# Fitting a nanobody to ArdR

The nanobody studied here covers a surface of strands and loops on the bacterial antirestriction protein ArdR, where hydrophobic side chains, prolines and glycines lie alongside acidic glutamates.

Target sequence: MQFKKKIADEFRQNERPDLKGGVVVIFENEVSGWMNELRDPQHWEPGCVAIDENNKMWLAVGGNPYDGAMEWRKIPEARIARK

Starting binder: EVQLVESGGGLVQAGGSLRLFCAASGFTVSNRNIAWLRQAPGKRREWVALILLFDITDYADSVKDRFTISRDNAKNTVSLQMNSLKPEDTAIYFCARFSPRKGILWGQGTQVTVSS

All structures and binding changes are computational predictions, and none is confirmed by measurement. Numbering is sequential along each chain and follows no antibody scheme. Each variant is compared with the parent sequence, the best design up to that point.

## L52F+D58L+R97E+R101K

Q: Is any binding penalty predicted from L52F+D58L+R97E+R101K?

A: Yes, a large one, so the parent sequence stays. In the parent's CDR2, Leu52 rests on the target's Pro46, Gly47 and Val61, and Asp58 on its Gly62. In CDR3, Arg97 and Arg101 form salt bridges with the target's Glu28 and Glu30. The variant cannot be placed reliably, so its contacts are unknown. Repulsion between the new Glu97 and the target's Glu28 is plausible, but any of the four changes may contribute.

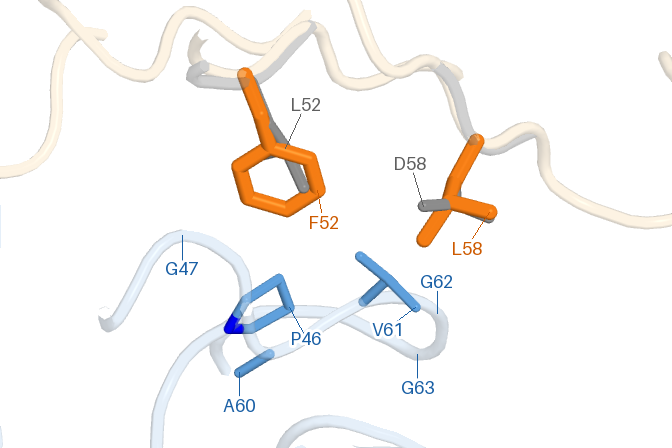
L52F+D58L, laid onto the parent's pose, with old side chains gray, new ones orange, and target residues including Pro46, Val61 and Gly62 blue. Throughout, dashed lines are the polar contacts of just the one model drawn; a bond that most other predictions lack is treated as absent in the text.

## R32K+D58F

Q: What does R32K+D58F do to the modelled interaction?

A: It loosens it greatly, and the variant is dropped. The parent's Arg32, in CDR1, pairs with the target's Glu28, while its Asp58 lies against the target's Gly62. Lysine keeps the charge but has fewer ways to hydrogen-bond, and phenylalanine replaces an acid with a ring. With no dependable model of the complex, contacts cannot explain the loss.

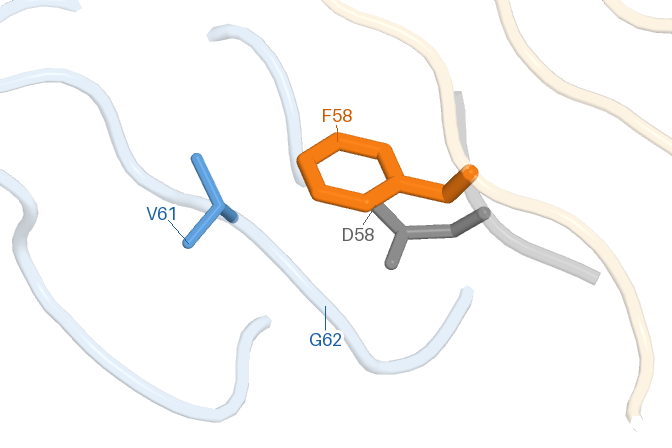
D58F beside the target's Val61 and Gly62.

## L52I+F54L

Q: What happens to predicted affinity when L52I+F54L is introduced into CDR2?

A: It falls sharply, and the parent sequence stands. Ile52 keeps the target's Pro46 and Gly47 but trades Val61 for Leu59. Leu54 still meets the target's Ile75 and Arg79, adding a backbone hydrogen bond to the latter, but misses Met1, which phenylalanine reaches. The binder's Arg97 also loses its salt bridge. Leucine may be too small for this patch, though its effect is not isolated.

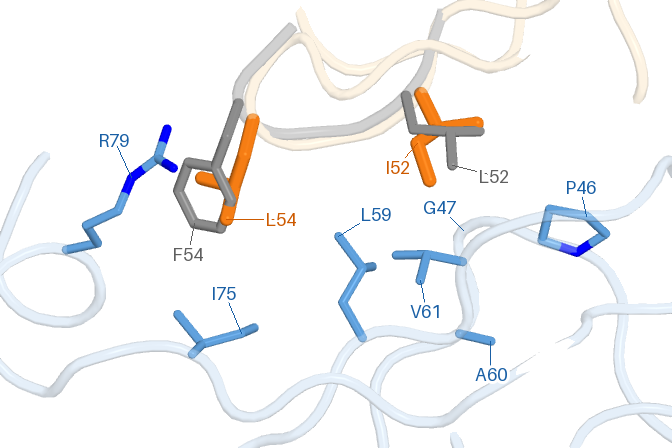
L52I+F54L with the target's Pro46, Leu59, Ile75 and Arg79.

## R97N

Q: Is the R97N variant expected to bind more tightly or more loosely than the parent sequence?

A: More loosely, so arginine stays in this CDR3 position. Its salt bridge with the target's Glu28 becomes a hydrogen bond from the shorter, neutral asparagine. This suggests that a polar contact alone does not replace the attraction between opposite charges.

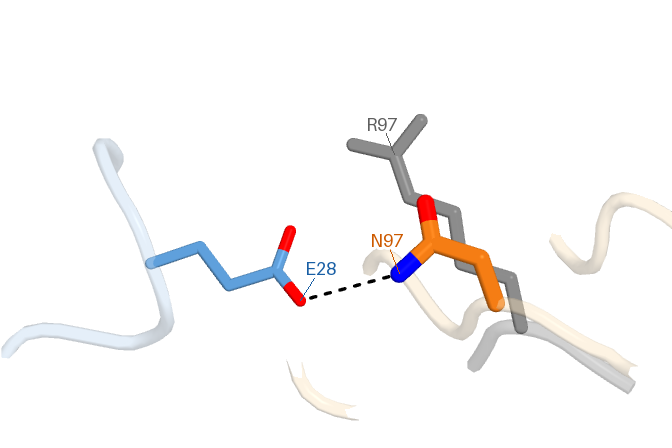
R97N beside the target's Glu28.

## L52I+D58F+S99T+P100G

Q: Does L52I+D58F+S99T+P100G give the target a stronger predicted partner?

A: Yes, a stronger one, and all four changes are carried forward. Phe58 covers the target's Val61 as well as Gly62, and Ile52 shifts from the target's Pro46 and Val61 to Leu59, keeping Gly47. In CDR3, Thr99 only grazes the target's Phe27, as serine does, and Gly100 gives up most of proline's contact with that ring. The binder's Lys102 takes over from Arg101 in pairing with the target's Glu30.

An aromatic ring plausibly suits a valine and glycine surface better than a charged aspartate. Yet L52I and D58F each appear in an earlier losing variant, so the credit belongs to the combination.

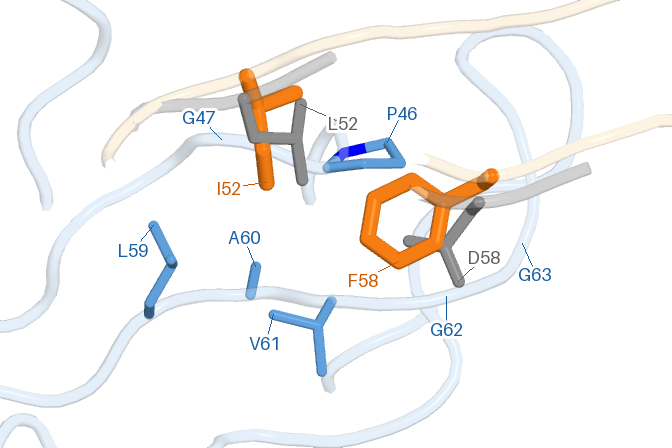
L52I+D58F with the target's Gly47, Leu59, Val61 and Gly62.

## L53G+F98Y

Q: Does L53G+F98Y leave the target bound more firmly in the prediction?

A: No, much less firmly, and neither change is kept. In the parent, Leu53 of CDR2 contacts the target's Met1 and Leu59, and Phe98 of CDR3 lies against the target's Phe27 and Pro65. The variant has no trustworthy bound arrangement. Glycine removes a hydrophobic side chain and tyrosine brings a hydroxyl to a nonpolar contact, so either could be costly.

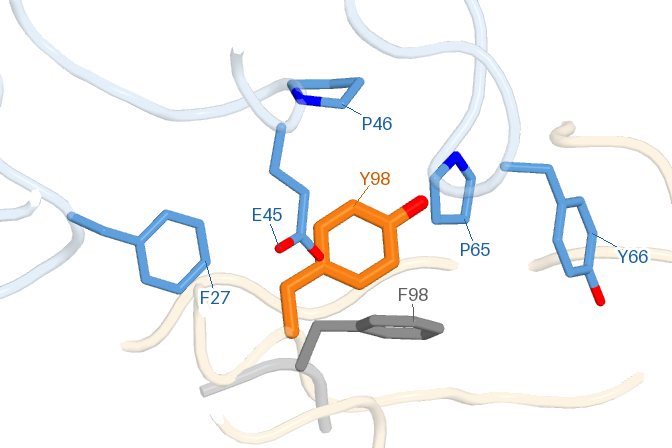
F98Y with the target's Phe27, Glu45 and Pro65.

## L53V+F58W+T99S+G100Q

Q: Does L53V+F58W+T99S+G100Q carry any computed binding penalty?

A: Yes, a heavy one, so the parent sequence remains. Val53 keeps the target's Leu59 but loses Met1, and Trp58 moves from the target's Val61 toward Gly63. Ser99 hydrogen-bonds to the target's Glu28, while Gln100 lies against its Phe27 and Glu45 and bonds to its Ser32. Meanwhile Asn33, in the binder's CDR1, loses its hydrogen bonds to Glu28. The new polar contacts apparently fail to repay what is disturbed.

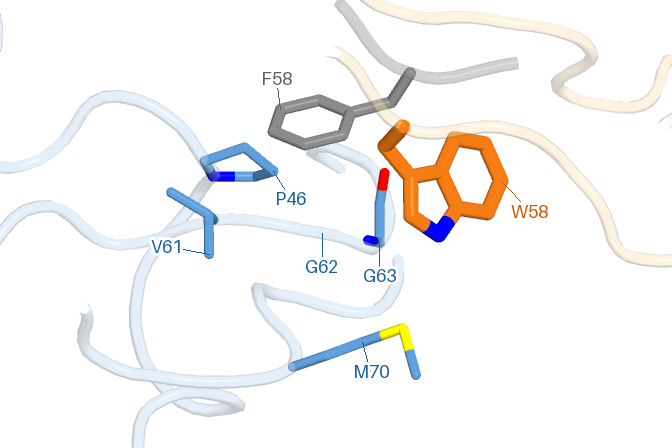
F58W with the target's Val61, Gly62 and Gly63.

## R32E+R97L

Q: What is R32E+R97L expected to do to the interaction?

A: It should loosen it severely, and the variant is set aside. In this parent, Arg32 only brushes the target's Glu28, while Arg97 forms the salt bridge. No reliable complex emerges, but the changes remove two positive charges and add a negative one near Glu28, a likely electrostatic mismatch.

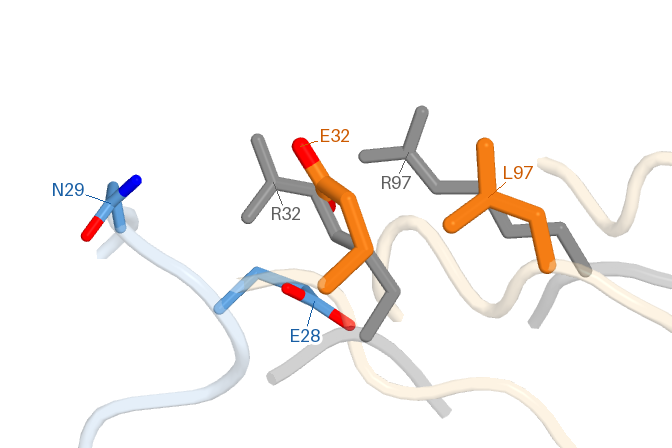
R32E+R97L with the target's Glu28 and Asn29.

## L50V+F98D

Q: How does predicted affinity respond to L50V+F98D?

A: It drops steeply, and both changes are discarded. Leu50, in CDR2, reaches the target's Pro46 and Pro65, whereas the shorter valine makes no lasting contact. Asp98 still touches the target's Phe27, but loses Pro65 and sits near the like-charged Glu45. Lost hydrophobic packing and repulsion may both contribute.

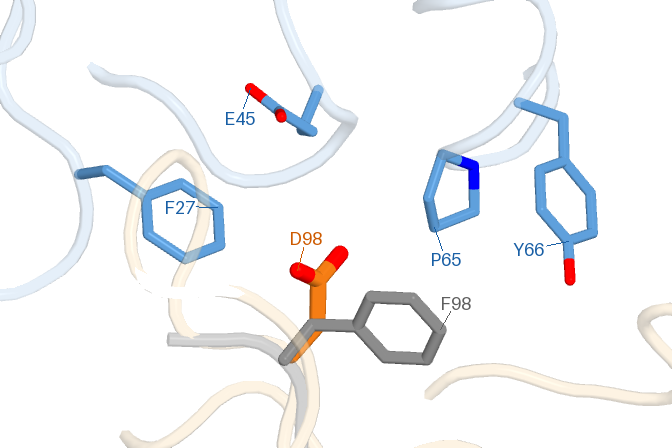
F98D with the target's Phe27, Glu45 and Pro65.

## V29I+F98L

Q: Does the V29I+F98L variant bind more tightly or more loosely in the model?

A: More tightly, and it becomes the parent sequence. Leu98 preserves phenylalanine's contacts with the target's Phe27 and Pro65, suggesting that a nonpolar side chain suffices without a ring. Position 29, in CDR1, has no stable target contact before or after. Elsewhere, the binder's Phe58 gains the target's Gly63, while its Phe54 leaves the target's Leu59. These shifts do not clearly explain the gain or assign it to either change.

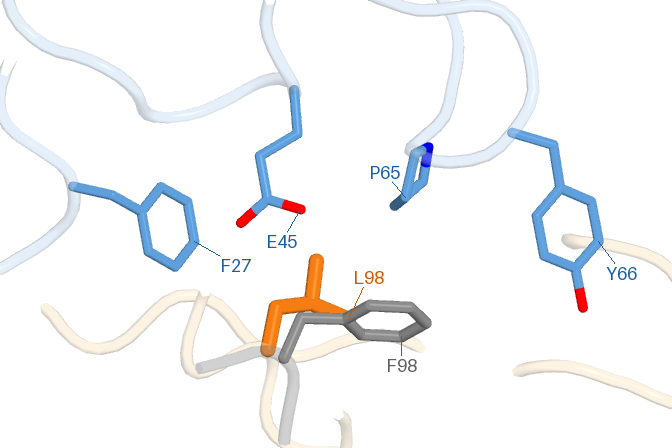
F98L with the target's Phe27, Pro65 and Tyr66.

## F54Q

Q: Is F54Q predicted to make the binder a stronger partner?

A: No, a far weaker one, so Phe54 stays. This CDR2 ring sits against the target's Met1, Ile75 and Arg79. With glutamine, the binder finds no convincing position on the target. A flexible, polar amide is probably a poor substitute for that broad nonpolar face.

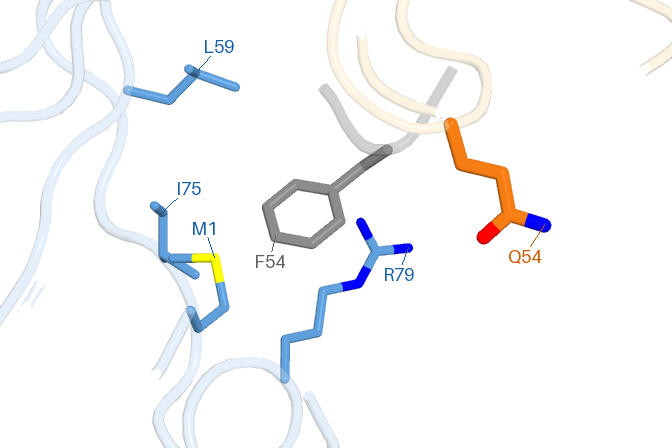
F54Q, laid onto the parent's pose, with the target's Met1, Ile75 and Arg79.

## F58G+T99N

Q: Should F58G+T99N leave the target more firmly held?

A: No, the predicted hold is weaker, and the parent sequence is retained. Phe58 here spans the target's Pro46, Val61, Gly62 and Gly63, and glycine keeps none of these contacts. Asn99, like threonine, remains at the fringe, skimming the target's Phe27 and also Glu28. Losing the ring is the likelier cause, and new bonds from the binder's Arg32 and Asn33 to Glu28 do not compensate.

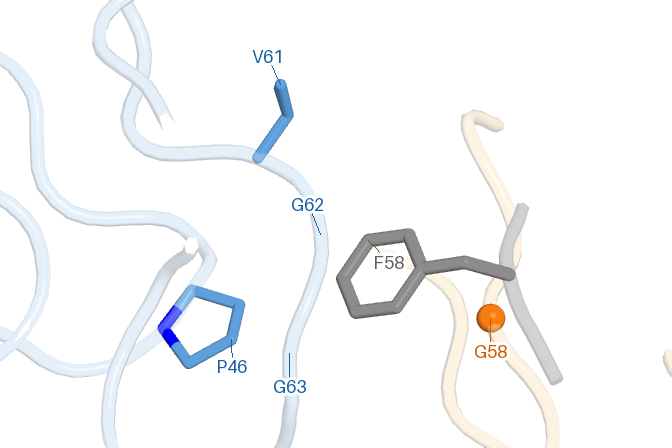
F58G with the target's Pro46, Val61, Gly62 and Gly63.

## F54Y

Q: Any predicted binding penalty from F54Y?

A: Yes, a large one, and phenylalanine is kept. Tyr54 still meets the target's Ile75 and Arg79 but loses Met1. The binder's Leu50 and Phe58 also let go of the target's Pro65 and Gly63, respectively. Since only a hydroxyl is added, the site seems intolerant of extra polarity or length at the ring's tip.

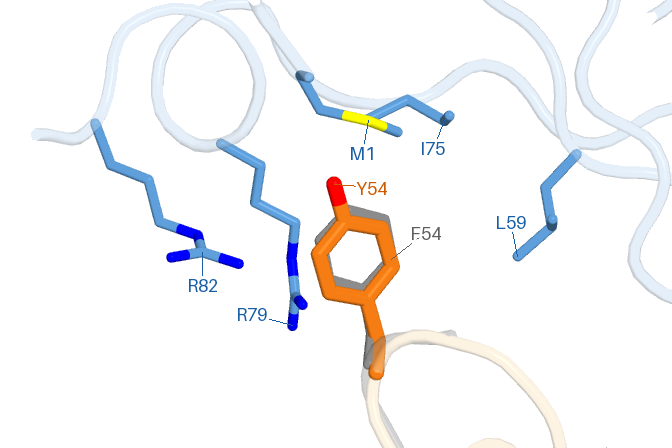
F54Y with the target's Met1, Ile75 and Arg79.

## I104L

Q: What does I104L do to the computed interaction?

A: It tightens it, and the change is carried forward. Neither side chain at this CDR3 position touches the target consistently, so the effect is presumably indirect, perhaps through how the loop sits. Framework Trp47 gains a hydrogen bond to the target's Asn64, and the binder's Ile52 adds the target's Pro46 and Val61. Other contacts lapse, including that of the binder's Leu53 with the target's Met1.

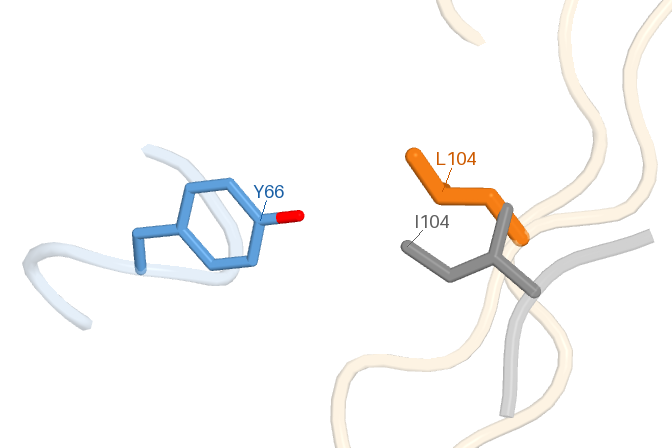
I104L shown with the target's Tyr66.

## L53F+G100D

Q: What happens to expected affinity with L53F+G100D?

A: It falls a long way, and the variant is dropped. The parent's Leu53 leans on the target's Leu59, and its Gly100 lightly touches the target's Phe27 and Glu45. The variant's placement is too uncertain to give contacts. Phenylalanine might crowd its site, and aspartate might be repelled by Glu45.

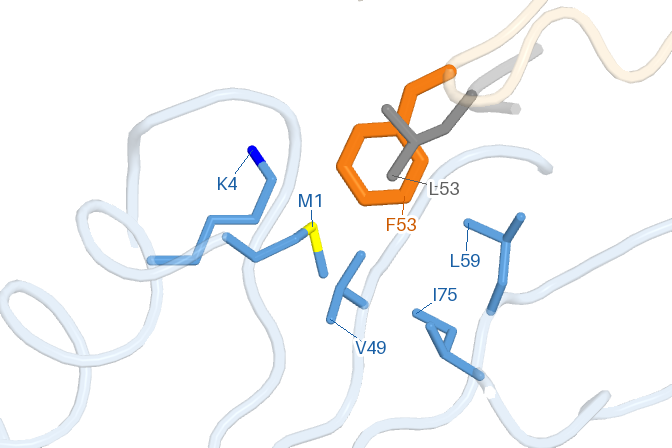
L53F with the target's Met1, Val49 and Leu59.

## R97K+G100Y

Q: Is R97K+G100Y modelled as binding more tightly or more loosely than the parent sequence?

A: Much more loosely, so neither change survives. Lys97 preserves the salt bridge to the target's Glu28, and Tyr100 adds packing against its Phe27 and Ser32. However, the binder's Trp47 loses its bond to the target's Asn64, and its Ile52 loses the target's Pro46 and Val61. Added bulk in CDR3 may shift the whole binder, although lysine could share the blame.

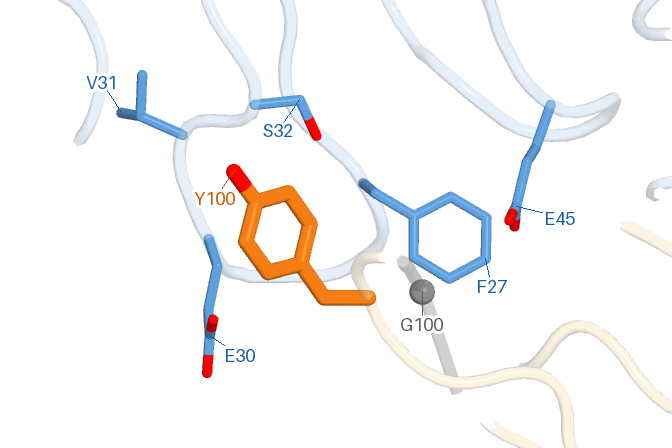
G100Y with the target's Phe27, Ser32 and Glu45.

## L50T

Q: Does L50T offer the target a stronger partner?

A: No, it is predicted to be weaker, and Leu50 stays. Leucine rests on the target's Pro46, while the smaller, polar threonine only just reaches its Pro65. Some contacts appear elsewhere, but the binder's Trp47 loses its bond to the target's Asn64. The proline surface seems to prefer a longer nonpolar side chain, which also fits the earlier valine variant.

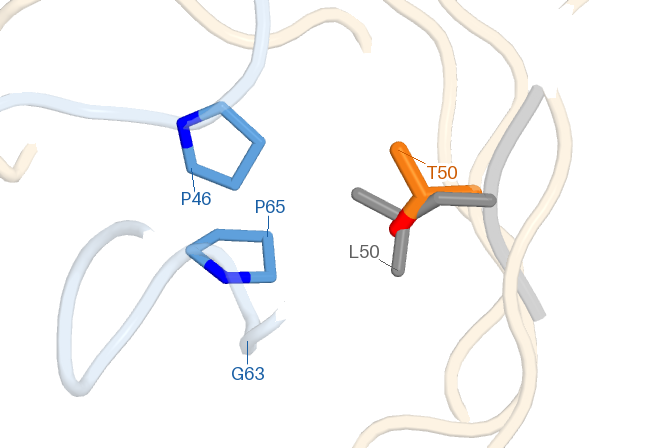
L50T with the target's Pro46, Gly63 and Pro65.

## I56N

Q: Is the target predicted to be bound more firmly after I56N?

A: No, far less firmly, and the change is rejected. Ile56, in CDR2, makes only glancing contact with the target's Leu59, Val61 and Arg73. Asparagine gains a hydrogen bond to Arg73, but the binder's Phe58 loses the target's Pro46 and Gly63. Isoleucine may support the neighbouring hydrophobic packing in a way that an amide cannot.

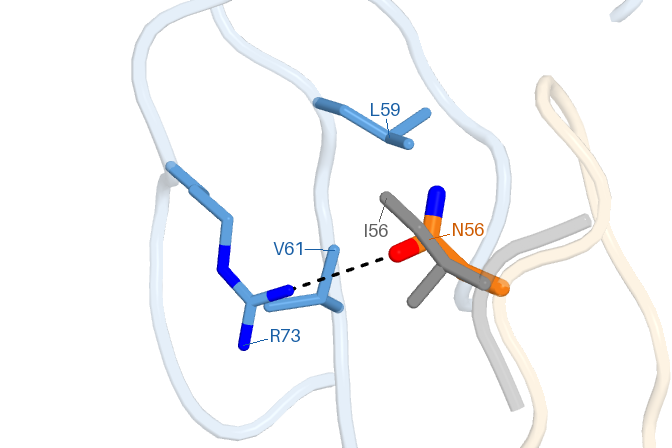
I56N with the target's Leu59, Val61 and Arg73.

## V29I+L52I+D58F+F98L+S99T+P100G+I104L

The best design overall carries these seven changes and is predicted to bind far better than the starting binder.

Final sequence: EVQLVESGGGLVQAGGSLRLFCAASGFTISNRNIAWLRQAPGKRREWVALIILFDITFYADSVKDRFTISRDNAKNTVSLQMNSLKPEDTAIYFCARLTGRKGLLWGQGTQVTVSS

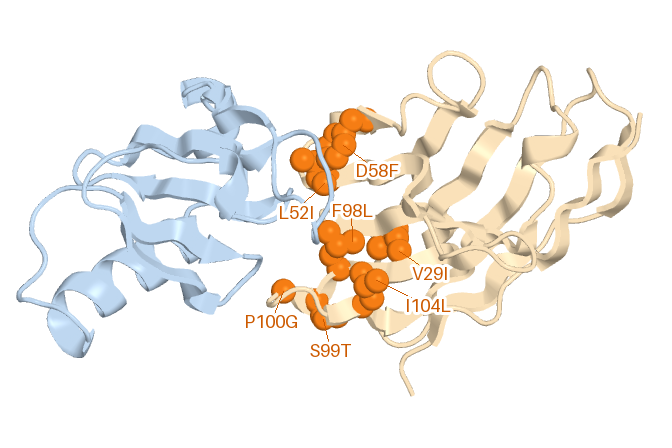
The final complex, with the target pale blue, the binder pale orange, and side chains that differ from the start as orange spheres.

## What ArdR wants from a binder

The predictions favor a hydrophobic CDR2. Phe54 covers the target's Met1, Ile75 and Arg79, and Phe58 covers its Pro46 and the stretch from Val61 to Gly63. The binder's Leu50, Ile52 and Leu53 supply aliphatic packing across the target's Pro46, Gly47, Leu59 and Val61, with the binder's Ile56 apparently in support. Framework Trp47 lies along the target's Asn64, Pro65 and Tyr66.

In CDR3, they favor positively charged Arg97 opposite the target's Glu28, nonpolar Leu98 against its Pro65, and leucine over isoleucine at 104, just off the interface. Glycine at binder position 100 accompanies the best results, though it is never tested alone.

The predictions argue against polar replacements at binder positions 50, 54 and 56, and against removing the charge at 97. Combined changes also cast doubt on acidic side chains near the target's Glu28 or Glu45, and on bulk at binder position 100. An extra hydrogen bond is a poor predicted trade when the hydrophobic packing of CDR2 is lost along with it.